The target was the ferredoxin subunit of phenylpropionate dioxygenase from Cutibacterium. Its binding site combined acidic residues (D50 in a helix; D52, E54 and E59 in strands) with a loop carrying Y61, M62 and H63, followed by G64.

Target sequence: MPVVTSFSALEEDSPQEFEVDGTEIVLVRTEGEVHAIGAICTHAQVPMADGDVEDCGLECYMHGSIFDLRTGKPRNLPATEPLPVYPVTIDGGDVLVDVANPITKES

Starting binder sequence: SIPYQGMSDEELDRYFEPEFIRLAAELKRLGFSFREAFLAWKKLIKKFIARNLPKRSKRERQEIARRFRAIFRAILHRLFP

Structure prediction before any mutation:
Amino acid sequence: MPVVTSFSALEEDSPQEFEVDGTEIVLVRTEGEVHAIGAICTHAQVPMADGDVEDCGLECYMHGSIFDLRTGKPRNLPATEPLPVYPVTIDGGDVLVDVANPITKES
Amino acid sequence: SIPYQGMSDEELDRYFEPEFIRLAAELKRLGFSFREAFLAWKKLIKKFIARNLPKRSKRERQEIARRFRAIFRAILHRLFP
């Protein structure tokens, strides 16, 4: 489970793109938590890092679908397919992400 | 001299929609992509809200920004098929 960045390097409600073991992800720090999701909107195939954080969700800029940061599920159309969500651990100010074991496998 | 701080949310939306239309059309003529136009506009709106709506709460400013994004996205989809 590699260290991706420091918690202090993440700005509140500012999505940032990272590559972890060949997987492109977006990290979002919001409301004291850090979430890791797939980097590309499942509907429009555009970068999620260009979106906006709202209520523990990330809004795609193209059509405004909001993906829940905990489950990856879209809250509204036109997106219908979830983004993968990856386990995040905060250890000593380091942000670690497990891209091999996405949380949202069943849903 | 425009008193933005005193406008209701509905007044802000009505005032800015034509301005957003003009801006989107200009950005398209300058060769901006949808993504480039949206990101450029978003920077301008963040500065506008910070400068002109300082007495609104953080939540109120976020709601204004959200509605403005929805308006501008709709405009861009009409201009950038």

The binder, an 81-residue minibinder, faced this site with its second and third helices. Each round compared one substitution with the baseline, the best design up to that point. All structures and binding effects were computed, not measured, and may be mistaken.

## Round 1: K42I

K42I in helix 2 made predicted binding much weaker. The lysine had formed a salt bridge with target D52, lain against that residue and hydrogen-bonded to the backbone of target D50. Isoleucine can make neither polar interaction with its side chain, which probably explains why the variant could not be placed reliably.

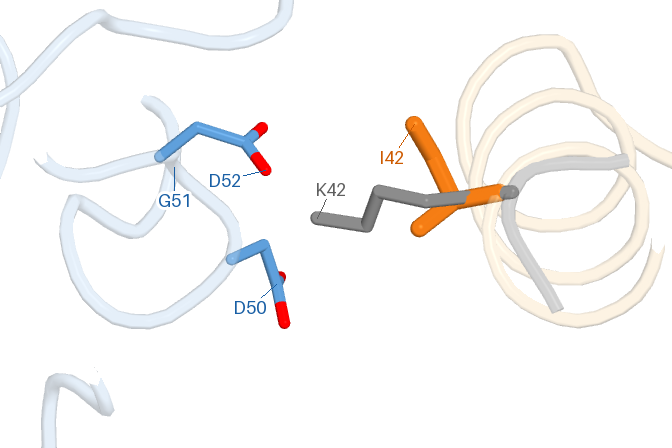
K42I laid onto the earlier design's pose near target D50, G51 and D52, with the old side chain gray, the new one orange and target residues blue. The close-ups each come from a single predicted structure, whose polar contacts are dashed; the text follows the consensus of the predictions, so the two can differ.

## Round 2: I45R

I45R, also in helix 2, left predicted binding about the same and was not kept. The isoleucine had no lasting contact with the target, whereas the arginine formed a salt bridge with target D52, and binder R73 lost its contact with target G64. D52 was already paired with binder K42 and R69, so a third positive partner may have added little.

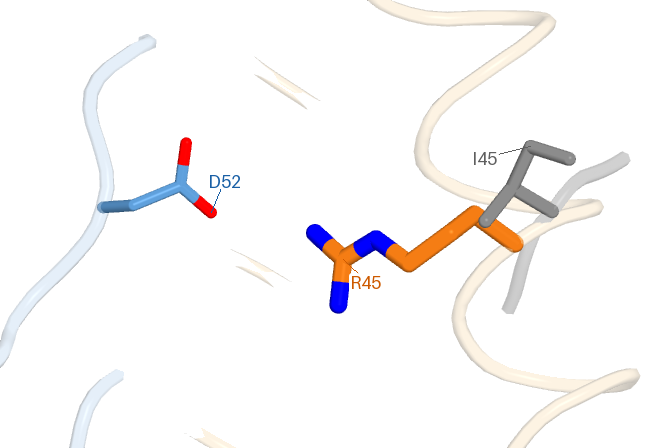
I45R with target D52.

## Round 3: R69K

With R69K in helix 3, the design was less likely to bind, by the model. The arginine had rested against target D52 and formed salt bridges with both D52 and E59, while the variant had no dependable bound pose. Lysine preserves the charge, so the result suggested a need for arginine's longer reach and broad guanidinium group, which can engage two carboxylates at once.

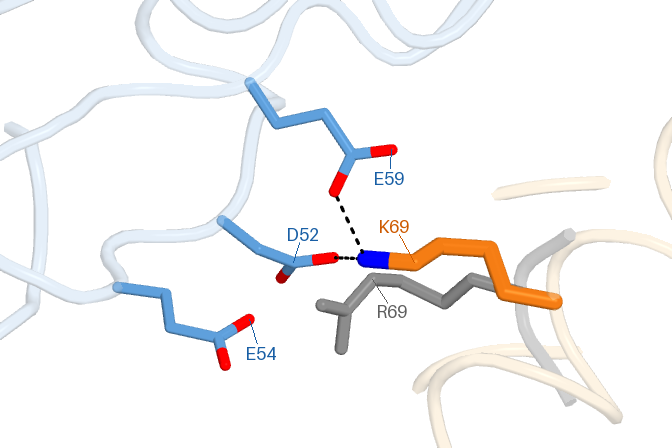
R69K with target D52, E54 and E59.

## Round 4: R73L

R73L in helix 3 was predicted to weaken binding sharply. The arginine had paired with target E59 and lain along target M62, H63 and G64. Leucine is hydrophobic but shorter and uncharged, and the model could not settle on a complex. Nonpolar contact alone apparently could not replace the combination of reach and charge.

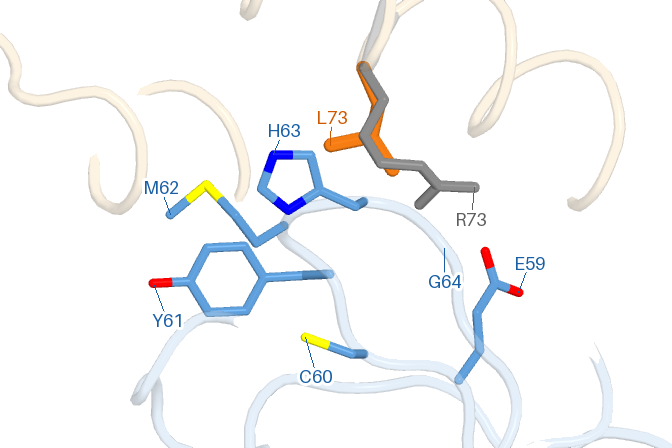
R73L laid onto the earlier design's pose, with target E59 and the stretch from C60 to G64.

## Round 5: R35N

Predicted binding was weaker with R35N in helix 2. The arginine had made a salt bridge with target D50 and packed against the ring of target Y61. Short, neutral asparagine is poorly suited to either role, a plausible reason that its placement on the target was uncertain.

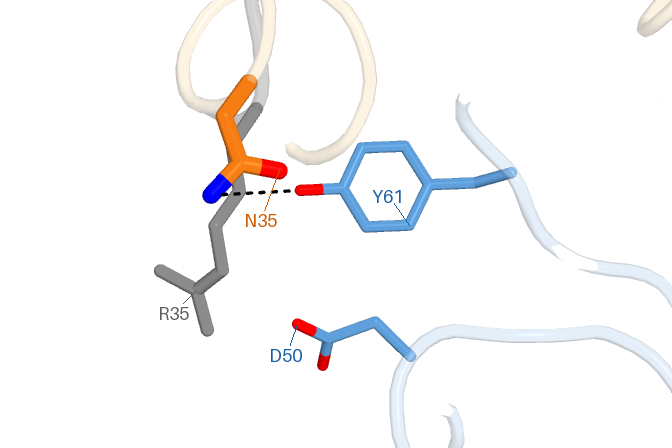
R35N with target D50 and Y61.

## Round 6: R73H

R73H left the design far less likely to bind, by the model, and no reliable pose emerged. Histidine can donate hydrogen bonds, but it is shorter than arginine and mostly neutral at physiological pH. It probably could not maintain the salt bridge to target E59 while covering target M62 through G64.

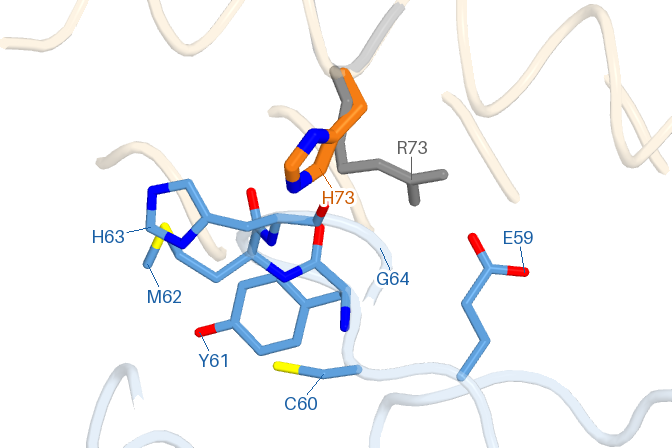
R73H laid onto the earlier design's pose, with target E59 through G64.

## Round 7: L27F

L27F in helix 1 was predicted to strengthen binding and became the baseline. Neither leucine nor phenylalanine made persistent contact with the target, so this residue's contacts did not explain the gain. The larger aromatic side chain may have changed how the binder's helices packed together, but that remained conjecture.

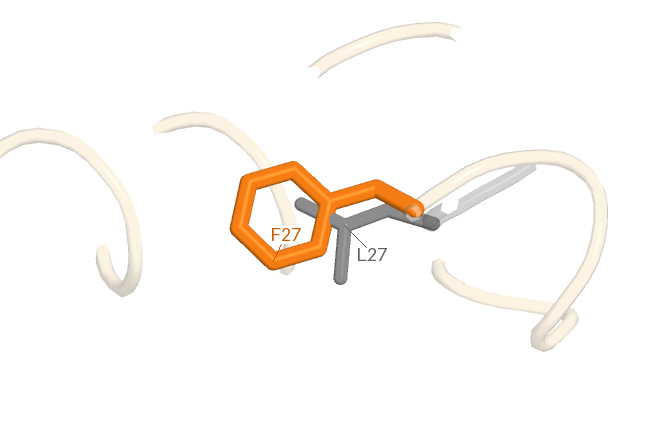
L27F, with no target residue close enough to be drawn.

## Round 8: R66N

R66N in helix 3 gave weaker predicted binding than the new baseline. The arginine had packed against target E54 and formed a salt bridge with it, whereas asparagine made only a hydrogen bond to that residue. Binder R69 also lost a salt bridge that it had made with E54 in the baseline. The combined loss of contact around this glutamate probably accounted for the decline.

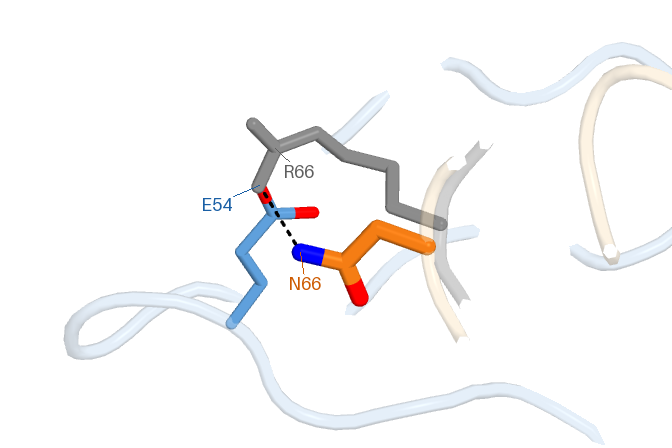
R66N with target E54.

## Round 9: R66H

R66H made predicted binding stronger and joined L27F in the baseline. Histidine gave up arginine's salt bridge but still packed against target E54, and it hydrogen-bonded to both E54 and target E59. Compared with the single hydrogen bond of asparagine, this suggested that the position rewarded a close fit and engagement of both glutamates more than a full positive charge.

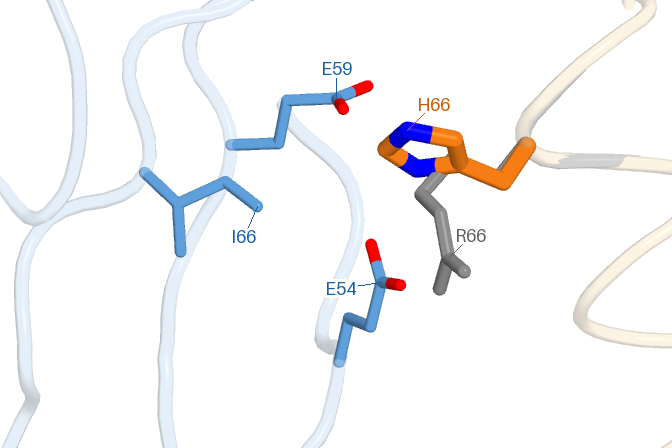
R66H with target E54, E59 and I66.

## Round 10: R73F

Predicted binding became much weaker with R73F. In this baseline, the arginine formed its salt bridge with target E59, hydrogen-bonded to the backbone of target Y61 and lay along target Y61 through G64. Phenylalanine offers a broad packing surface but no charge or side-chain hydrogen-bond donor. The lack of a trustworthy pose again pointed to the importance of arginine's polar tip.

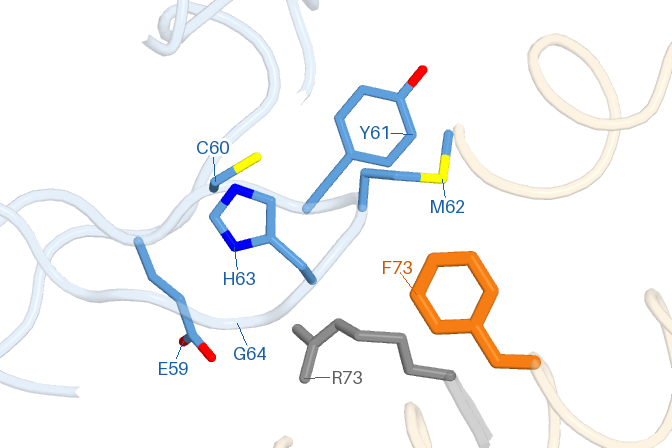
R73F with target E59 through G64.

## Round 11: K42R

K42R made the design more likely to bind, by the model, and was carried forward with L27F and R66H. Arginine retained lysine's interactions: the hydrogen bond to the backbone of target D50, and the packing and salt bridge with target D52. The unchanged contacts did not explain the improvement, although a guanidinium group may serve both acceptors with better geometry. Together with K42I, the result suggested that this position needed a long, positive hydrogen-bond donor.

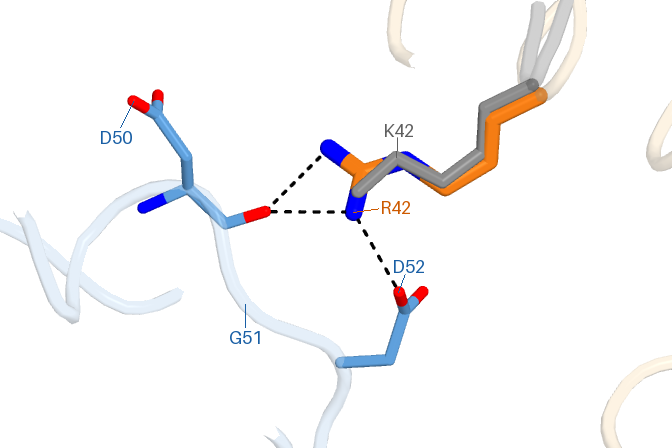
K42R with target D50, G51 and D52.

## Round 12: L30R

L30R in helix 1 had essentially no effect on predicted binding and was not retained. Neither side chain engaged the target consistently. Although the site was acidic, extra positive charge appeared to offer little without a partner within reach.

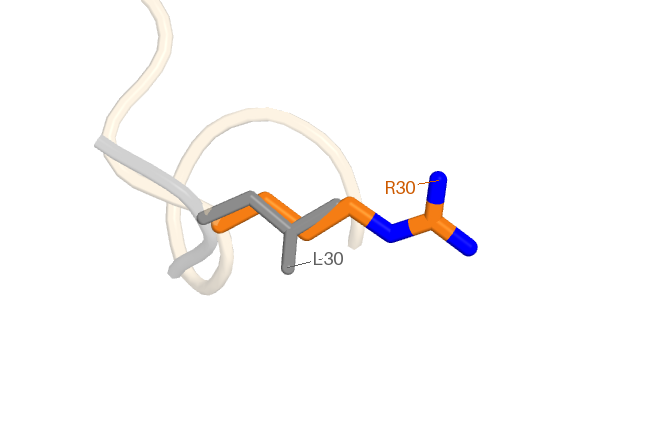
L30R, with no target residue near enough to be shown.

## Round 13: D13E

Predicted binding was about the same after D13E in the binder's first helix, so the baseline stood. The substitution lengthened the side chain while preserving its charge, and neither form held a contact with the target. Elsewhere, binder K58 gained a salt bridge with the target's own D13, without evident benefit.

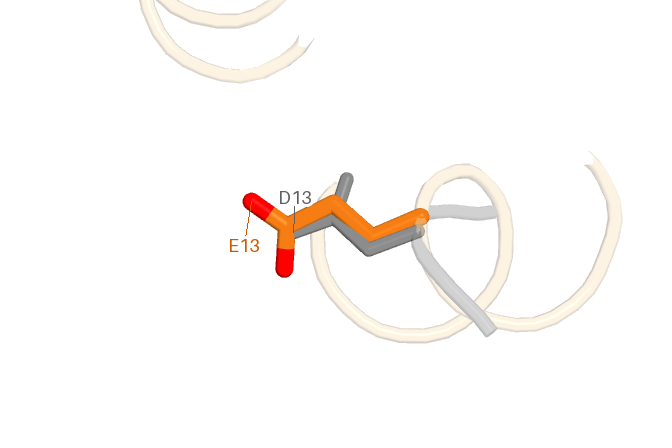
Binder substitution D13E, with no target residue close enough to be drawn.

## Round 14: R73E

R73E was predicted to weaken binding severely. The arginine had paired with target E59 and covered target M62, H63 and G64, whereas the variant could not be positioned with confidence. Reversing the charge removed the basis for that salt bridge and probably added repulsion from E59.

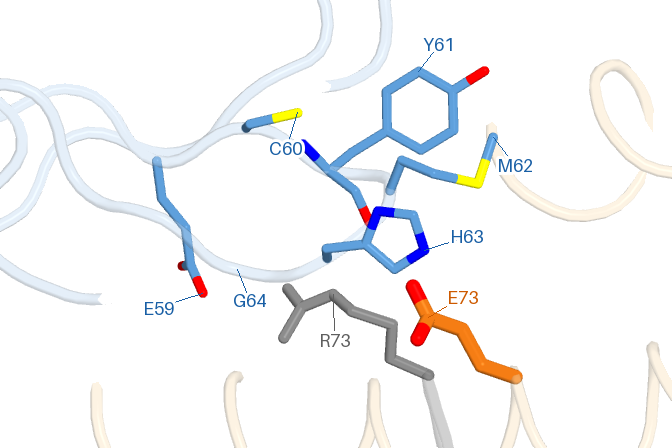
R73E with target E59 through G64.

## Round 15: R73H

R73H, now on the baseline carrying L27F, R66H and K42R, again gave much weaker predicted binding. The pose remained uncertain, so those gains did not appear to compensate for losing arginine's pairing with target E59 and its packing along M62 through G64. Histidine had suited binder position 66, but apparently lacked the reach and charge needed here.

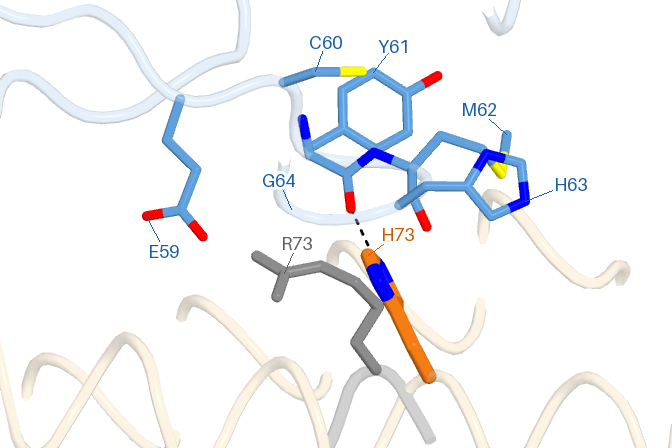
R73H with target E59, C60, Y61, M62, H63 and G64.

## Round 16: A25R

With A25R in helix 1, predicted binding was essentially unchanged, and the substitution was not adopted. Neither alanine nor arginine made sustained contact with the target. As with L30R, a positive charge away from the interface seemed to contribute little.

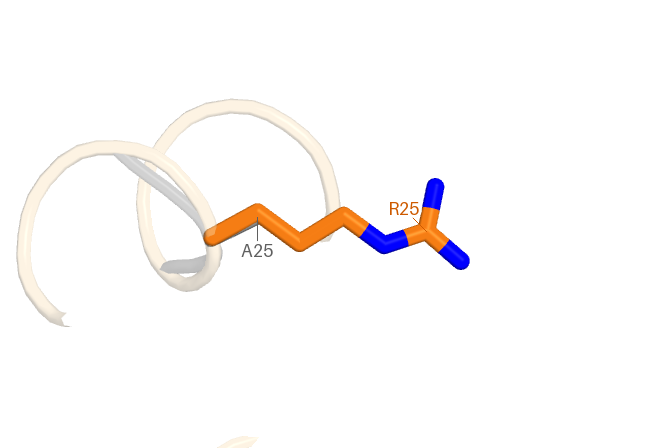
A25R, with no target residue near enough to be shown.

## Final design and target preferences

The best design combined L27F, K42R and R66H. Its predicted binding was much stronger than that of the starting design, and its interface was modelled with confidence.

Final binder sequence: SIPYQGMSDEELDRYFEPEFIRLAAEFKRLGFSFREAFLAWRKLIKKFIARNLPKRSKRERQEIAHRFRAIFRAILHRLFP

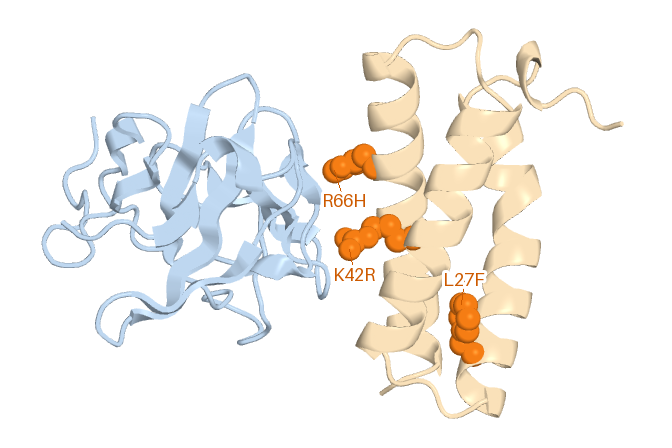
The whole final complex, with the target pale blue, the binder pale orange and the side chains that differ from the start as orange spheres.

The predictions favored arginines placed to meet specific acidic residues of the target. On helix 2, binder R35 paired with target D50, and R42 engaged target D52 and the D50 backbone. On helix 3, binder R69 spanned target D52, E54 and E59, while R73 paired with E59 and lay along M62 through G64. Binder position 66 favored histidine, which hydrogen-bonded to target E54 and E59, and phenylalanine was preferred to leucine at position 27 for reasons that remained unclear.

Packing completed the interface: binder F34 met target Y61 and M62, F38 met Y61, and L39 met D50. Binder H77 lay against target M62 and H63 and hydrogen-bonded to the M62 backbone. These positions were not varied, so their preferences were untested.

The predictions argued most strongly against replacing binder R73 with leucine, phenylalanine, histidine or glutamate, and against isoleucine at position 42. They also disfavored asparagine at 35 or 66 and even lysine at 69. Extra arginines at 25, 30 or 45 brought no clear gain, suggesting that the placement and shape of a charged side chain mattered more than the binder's total charge.